The target is XisI, a protein from Cyanobacteriota. Its binding site spans strands, loops and helices, with a group of charged side chains next to a run of mostly aromatic and nonpolar ones.

Target sequence: MDNLDNIRKIIIESLTYYANLRYATGEVNRVLIIDQDSDNYLILLEGWENRERVHGCLVHLQIIDNKIWIQRDGIEEGITTDLLAAGIPKNQILLAFNPEHIRPYTEFAVQ

Starting minibinder, 71 residues: GKGELYFLQATDKKDGKIKNLGVIIDEDGEPVLVYFDDEKISEDEYKKKKEEFLADKKYDIMIQKQKVKLN

Here is the predicted structure of the unmutated complex.
């Protein structure tokens, strides 16, 4: 298994875990979307809460130039915790949701 | 040194544009950087913007805390 295949596996396993955490009947669902052709991996929220439409992205990860770009991370403890625990080094993870001037503070990749 | 970044990201539901609001604090709890997008702002302005974003239903809000390194 090459390095990209291992990274894809880690991403899919991590997102699958978070997509399946819910126990209660919710009017809000977590929809796991895996597109390996474009290397886009998402969890969408969809449903209703208190008669309001809920629709949005909970987590969005991409693989770009052999790095994991985190476009959105709505996980309370951060999806980076899972990625690091699975052995992905910090320099292969980019917090794309941070403005560029903030990225150097986080010790993750800056480009 | 060690610090923490507290940030709020507000996404306008209509056009998808994102605003970033944050503060980096040190180990003693003192603010090192307070920002709105690429501008430095005061703590008072940070508090006002945070209240405005949280109160306005046109925004989808993401809040996170991150560990940071200060040198």
């Amino acid at each position: 298994m090459d390095n990209l295949d291992n990274i894809r596996k880690i991403i899919i396993e991590s997102l699958t875990y978070y997509a399946n955490l819910r126990y209660a009947t919710g009017e809000v669902n977590r929809v796991l979307i895996i597109d390996q052709d474009s290397d886009n991996y998402l969890i969408l929220l969809e449903g209703w809460e208190n008669r309001e439409r809920v629709h949005g992205c909970l987590v969005h990860l991409q693989i770009i130039d052999n790095k994991i770009w985190i476009q959105r991370d709505g996980i309370e403890e951060g999806i980076t915790t899972d990625l690091l625990a699975a052995g992905i080094p910090k320099n292969q993870i980019l917090l794309a949701f941070n403005p560029e001037h903030i990225r150097p503070y986080t010790e993750f990749a800056v480009q | 040194g060690k610090g923490e970044l507290y940030f709020l990201q507000a996404t306008d539901k209509k056009d998808g544009k994102i605003k970033n609001l944050g503060v980096i604090i040190d180990e003693d709890g003192e603010p090192v950087l307070v920002y709105f997008d690429d501008e430095k702002i005061s703590e008072d302005e940070y508090k006002k913007k945070k209240e405005e974003f949280l109160a306005d239903k046109k925004y989808d809000i993401m809040i996170q805390k991150q560990k940071v390194k200060l040198n």

All structures and effects on binding here are computed, not measured, and may be mistaken.

At the start, the binder's fourth strand makes much of the interface, running from the target's Arg72 and Asp73 past Phe97 to Tyr105 and Glu107. The other strands meet the target's Phe97, Pro99, His101, Ile102 and Tyr105. Each mutant is made from the best design so far, called the parent, and compared with it.

The first mutant is I61L, in the binder's fourth strand, where Ile61 only grazes the target's Arg72. It ranks about the same as the parent and is not kept. The backbone of Leu61 forms a hydrogen bond to Arg72, while binder Tyr35 loses touch with target His101 and binder Lys69 loses its salt bridge to target Glu107. These changes may offset each other.

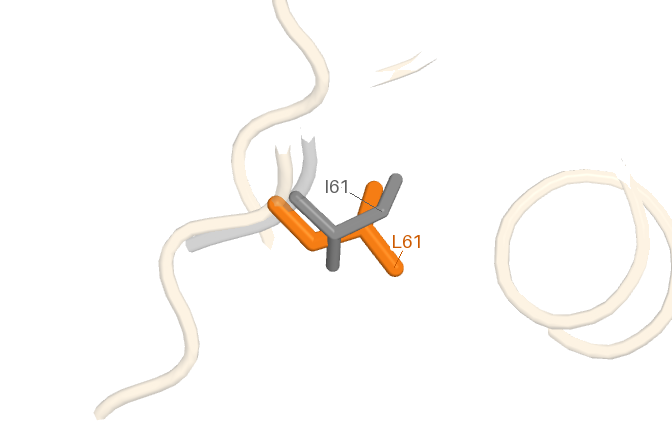
I61L, with the old side chain in gray and the new in orange; target residues, blue in close-ups, are too distant to appear here. In every panel, a dashed line is a polar contact in that particular model; the discussion ignores those that don't recur across predictions.

D37H and V68I come together. Binder Asp37, in a loop, makes a backbone hydrogen bond to the target's His101, and Val68, in the fourth strand, rests against the target's Tyr105 and Thr106. The pair ranks worse, so the parent stays. The mutant cannot be placed reliably on the target, which leaves no contacts to interpret and no way to blame either swap.

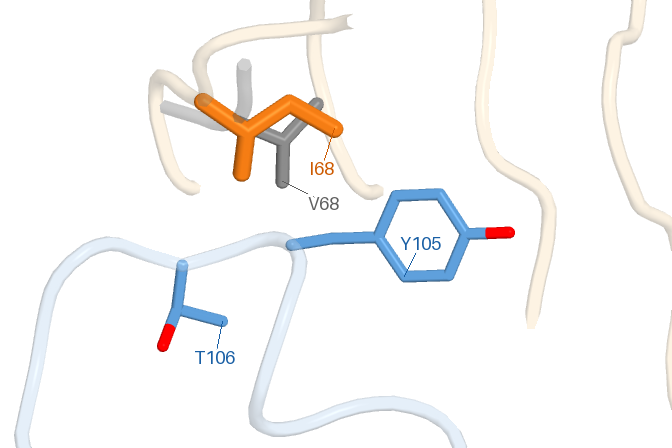
V68I beside target Tyr105 and Thr106.

K57Y replaces a binder loop lysine that forms a salt bridge with the target's Glu52. The ranking hardly moves, and the lysine is retained. Tyr57 finds no lasting partner, while binder Tyr35 gains a contact with target Pro99. The bridge probably contributes little, as is common for ion pairs exposed to water.

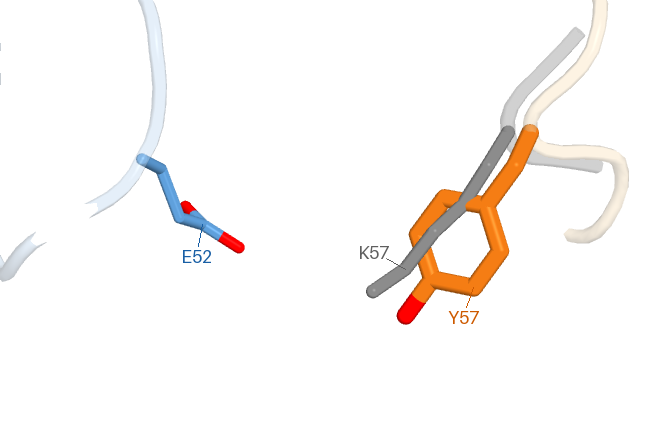
K57Y beside target Glu52.

K69I alters the fourth strand, where Lys69 shares a backbone-to-backbone hydrogen bond with target Tyr105 and lies against target Glu107, forming a salt bridge. This mutant ranks level with the parent and is set aside. Ile69 keeps the backbone bond and the Glu107 contact but has no charge to pair, and binder Tyr35 and Asp37 both let go of target His101. The charge at 69 seems dispensable.

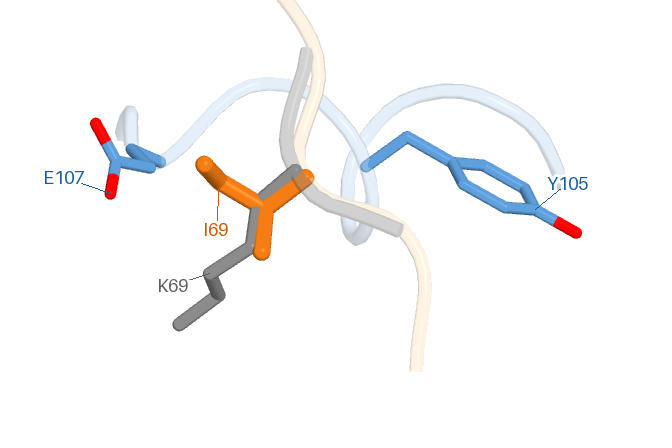
K69I with target Tyr105 and Glu107.

E4I and K48E change the binder's first strand and its helix, at positions with no consistent target contact. Together they rank much like the parent, and neither is kept. The new side chains also stay clear of the target, which likely explains the result, although binder Gln64 picks up a hydrogen bond to the backbone of target Ile75.

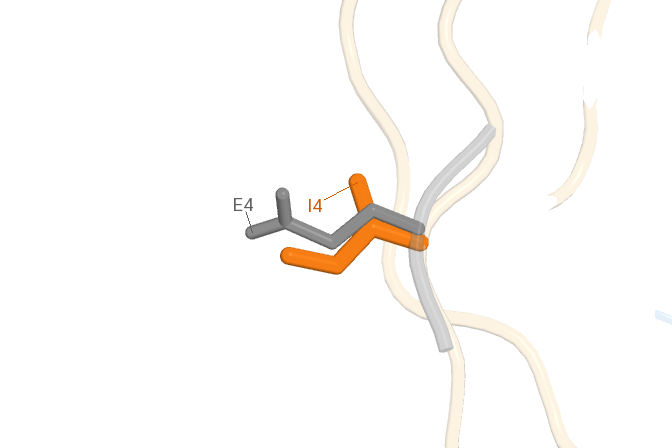
E4I, with no target residue near enough to draw.

Y35M puts a flexible, nonpolar side chain in the third strand, where Tyr35 leans on the target's His101 and Ile102. The ranking is essentially unchanged, and the parent stands. Met35 only brushes His101. Binder Phe7 gains target Pro99, and binder Gln64 gains target Phe97 and the Ile75 backbone while giving up a hydrogen bond to Asp73. Binder Asn20 and Asp37 lose their links to Pro99 and His101, respectively. The gains and losses appear to balance.

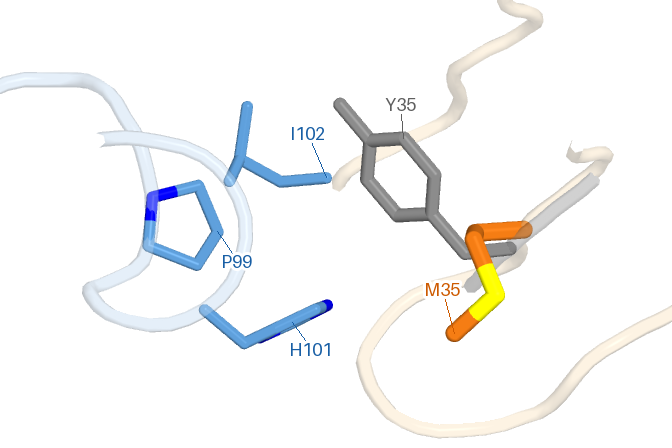
Y35M with target Pro99, His101 and Ile102.

K69M again replaces the binder lysine that bonds to the backbone of target Tyr105 and pairs with Glu107. It ranks about even with the parent and is not adopted. Like isoleucine, methionine preserves the backbone bond and lies against Glu107 without a salt bridge, further suggesting that this position tolerates different side chains.

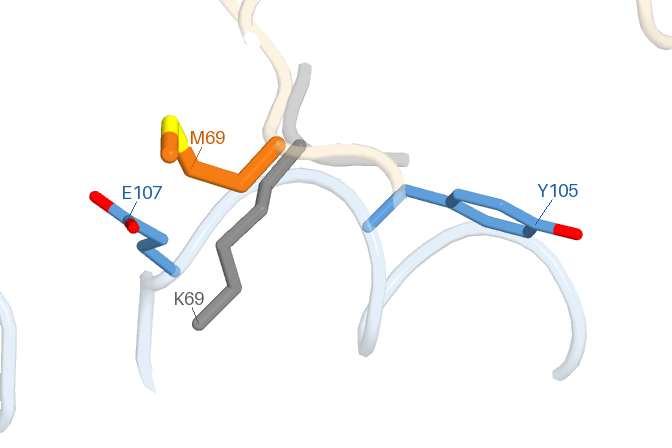
K69M with target Tyr105 and Glu107.

Y35F removes just the hydroxyl from binder Tyr35, the residue against target His101 and Ile102. The mutant ranks far better and becomes the parent. Phe35 sits on Ile102 alone. Binder Phe7 gains target Pro99, binder Gln64 trades a hydrogen bond to target Asp73 for one to the Ile75 backbone, and binder Asp37 loses its bond to His101. Those same shifts accompany Y35M without benefit, so the likelier cause is the ring itself, which may suit nonpolar Ile102 better without a polar tip.

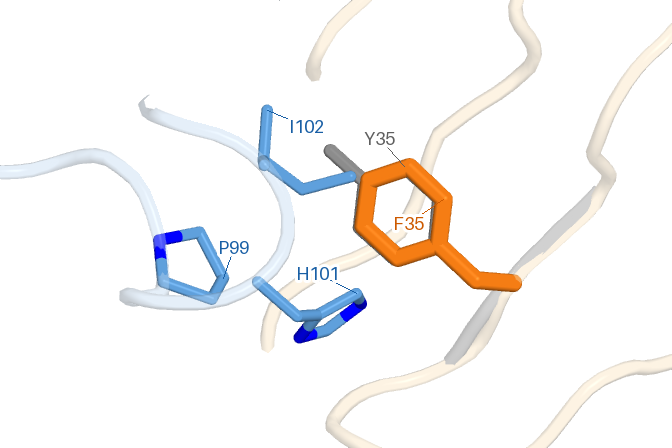
Y35F with target Pro99, His101 and Ile102.

D60E and V68D both fall in the fourth strand, where Asp60 forms a salt bridge with target Arg72 and Val68 touches target Tyr105. This combination ranks far worse and is dropped. Glu60 keeps the bridge, but Asp68 only skims the target's Lys90 and Glu107, and the binder shifts position. Its Gln66 loses target Phe97 and Asn98, and its Lys69 loses the backbone bond to Tyr105. New hydrogen bonds from binder Gly1, Asp37 and Gln64 do not compensate. Putting a charge where valine met an aromatic ring is a plausible cause, though neither swap is tested alone.

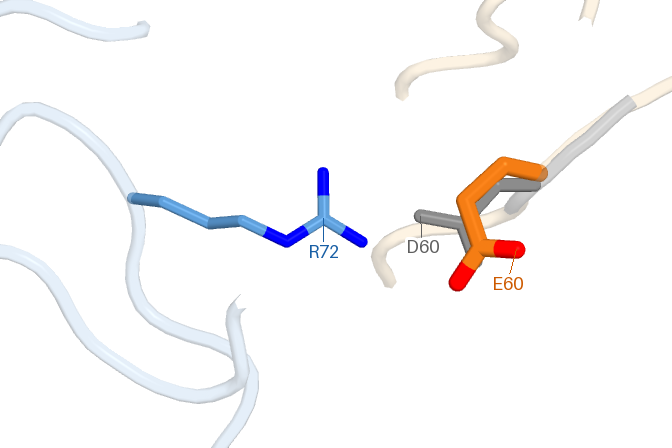
D60E beside target Arg72.

Q64H changes the fourth-strand glutamine that hydrogen-bonds to the target backbone at Asp73 and Ile75. It ranks far worse, and the parent is unchanged. His64 bonds to Asp73 and presses against the target's Asp73, Gly78 and Phe97, but the bonds to the backbone are gone. A rigid ring probably cannot put its donor where the flexible glutamine does.

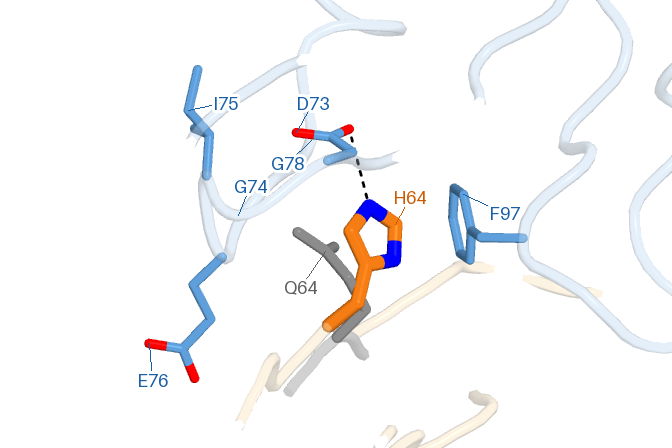
Q64H among target Asp73, Gly74, Ile75, Glu76, Gly78 and Phe97.

Q64K swaps the same glutamine, with its bonds to the Asp73 and Ile75 backbone, for a longer, positively charged residue. This mutant ranks better and takes over as parent. Lys64 keeps those bonds and adds a salt bridge to target Asp73. Its amino group seems able to serve the backbone carbonyls and the acidic side chain at once.

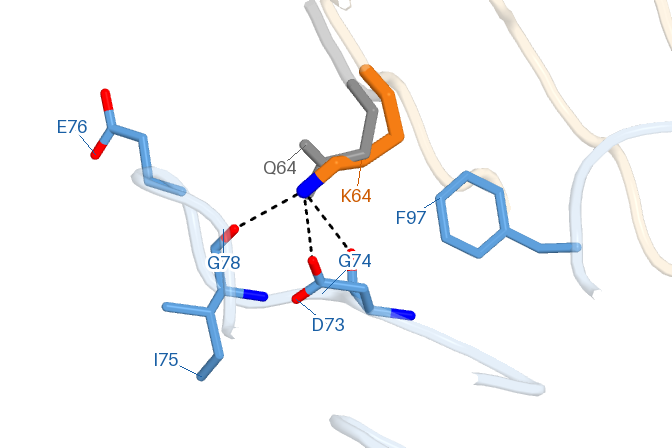
Q64K among target Asp73, Gly74, Ile75, Glu76, Gly78 and Phe97.

L33M and F35M place methionines in the third strand, where Leu33 touches target Tyr105 and Phe35 touches target Ile102. The pair ranks worse and is discarded. Met33 still meets Tyr105, Met35 meets His101 and Ile102, and binder Lys64 gains target Phe97. Losing the rigid ring may be the cost, in line with Y35M falling short of Y35F, but Met33 could also contribute.

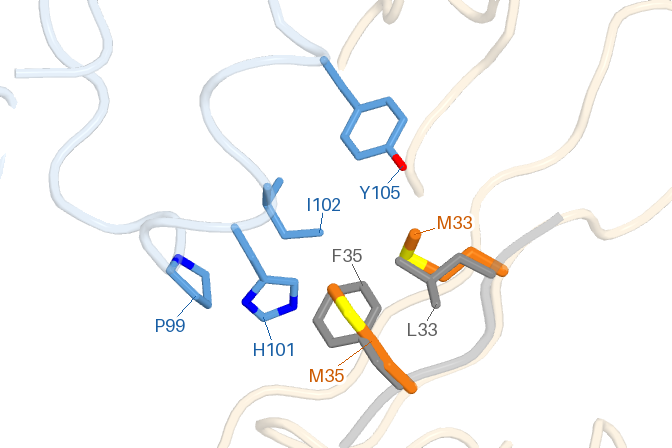
F35M and L33M with target Pro99, His101, Ile102 and Tyr105.

G1S is combined with I61L. Binder Gly1 has no regular target contact, and Ile61 lies just within reach of target Arg72. The result ranks better, and both swaps pass into the new parent. Ser1 still has no partner and Leu61 only grazes Arg72, so the contacts do not explain the gain. I61L alone was neutral in an earlier parent, which is not enough to credit either swap here.

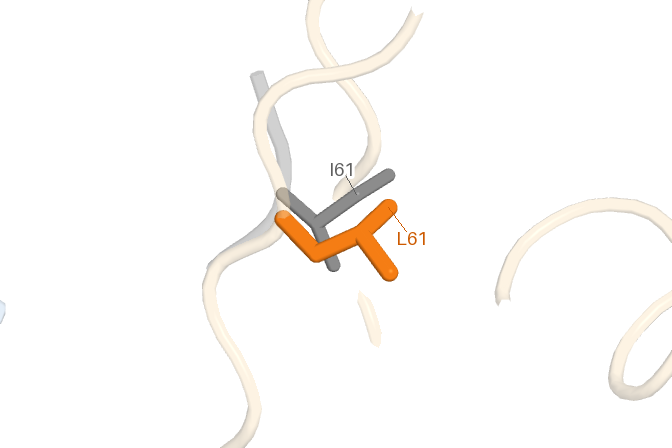
I61L, with no target residue close enough to show.

F7Y adds a hydroxyl to the first-strand ring that rests on the target's Phe97 and Pro99. The mutant ranks far worse, so Phe7 stays. Tyr7 keeps those contacts and even adds a hydrogen bond to the Phe97 backbone, so the contacts offer no clear explanation. One possibility is that stripping water from the hydroxyl costs more than the new bond returns.

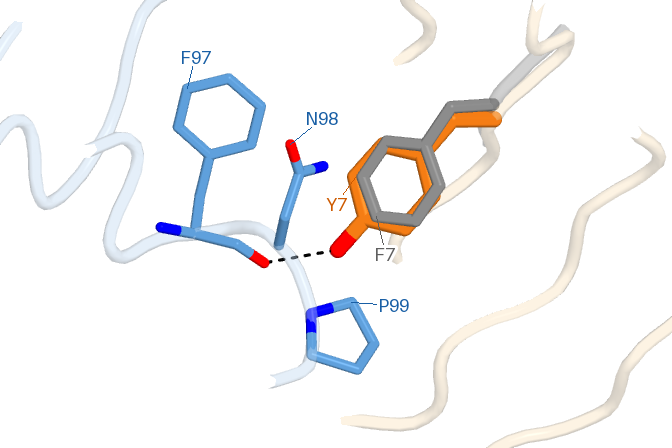
F7Y with target Phe97, Asn98 and Pro99.

E4I is paired with F35K. Binder Glu4 has no settled contact, while Phe35 lies on target Ile102. The two rank far worse than the parent and are not carried forward. Ile4 stays off the target, Lys35 meets His101 in place of Ile102, and binder Val68 gains target Thr106. Since E4I was part of a neutral mutant earlier, suspicion falls on the charge at 35, though that swap is not isolated.

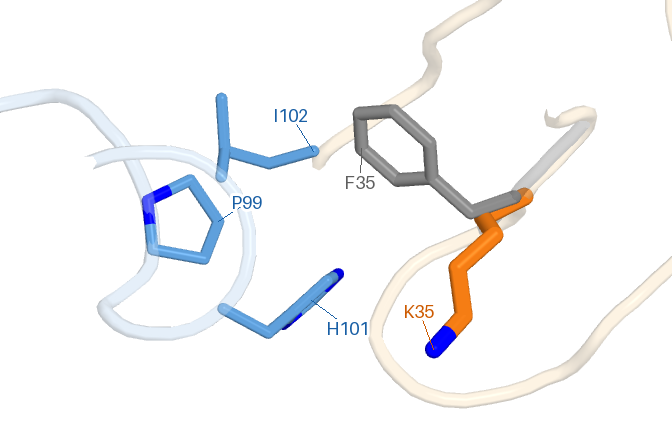
F35K with target Pro99, His101 and Ile102.

F35W enlarges the binder ring that sits on target Ile102. It ranks far worse, and phenylalanine is retained. Trp35 still reaches Ile102 and binder Lys64 gains target Phe97, but binder Asn20 loses target Pro99 and binder Gln66 loses Phe97. The extra bulk probably disturbs the fit of the surrounding sheet.

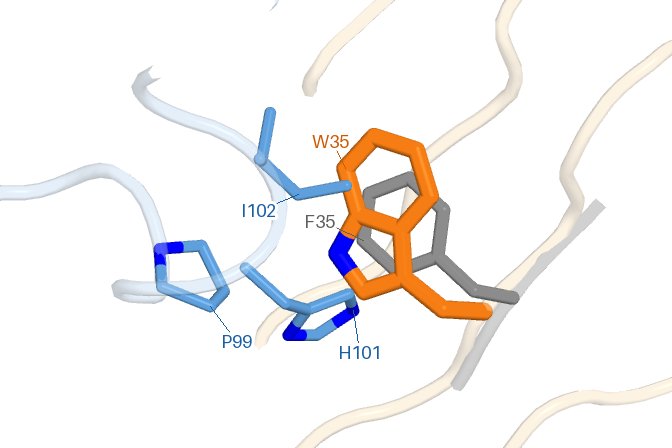
F35W with target Pro99, His101 and Ile102.

D37R reverses the charge of binder Asp37, which in this parent only brushes target His101. The swap ranks worse and is left out. Arg37 makes equally faint contact with His101, so the interface gives no evident reason.

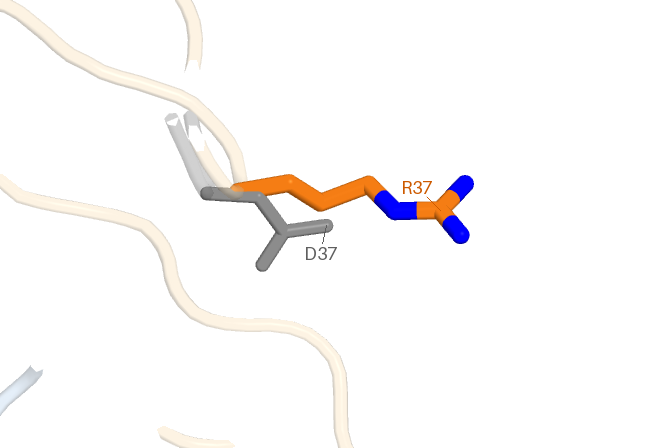
D37R, with no target residue near enough to draw.

The best design carries G1S, Y35F, I61L and Q64K. It ranks far better than the start, and its interface is predicted with confidence.

Final sequence: SKGELYFLQATDKKDGKIKNLGVIIDEDGEPVLVFFDDEKISEDEYKKKKEEFLADKKYDLMIKKQKVKLN

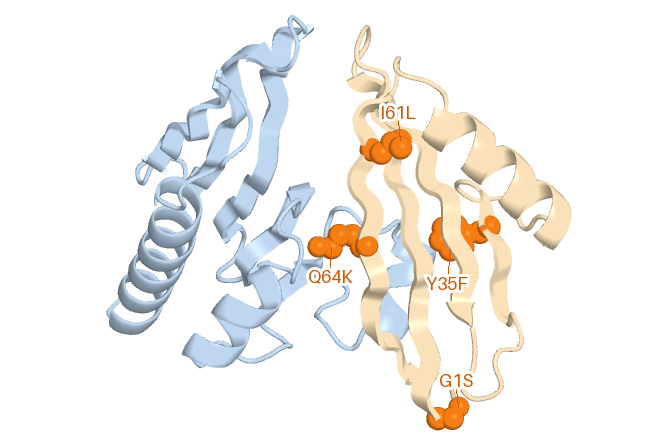
The final complex, with the target in pale blue, the binder in pale orange and the side chains that differ from the start as orange spheres.

The predictions favor a binder that brings plain phenyl rings to the target's nonpolar residues: Phe7 on Phe97 and Pro99, and Phe35 on Ile102. At binder position 64 they favor a flexible, positive side chain that bonds to the target backbone at Asp73 and Ile75 and pairs with the Asp73 carboxylate.

Around these, the modelled interface uses binder Ile24, Val68 and Leu70 as nonpolar cover for target Tyr105, Asp60 and Met62 against target Arg72, and Gln9 and Gln66 for hydrogen bonds to target Phe97 and Asn98, though none of these is varied alone. Binder position 69 holds Tyr105 through its backbone, and the salt bridges from 57 and 69 appear optional.

The predictions disfavor a hydroxyl on the ring at binder position 7 or 35, tryptophan at 35, histidine at 64 and arginine at 37. On the weaker evidence of paired swaps, lysine at 35 and aspartate at 68 are also best avoided.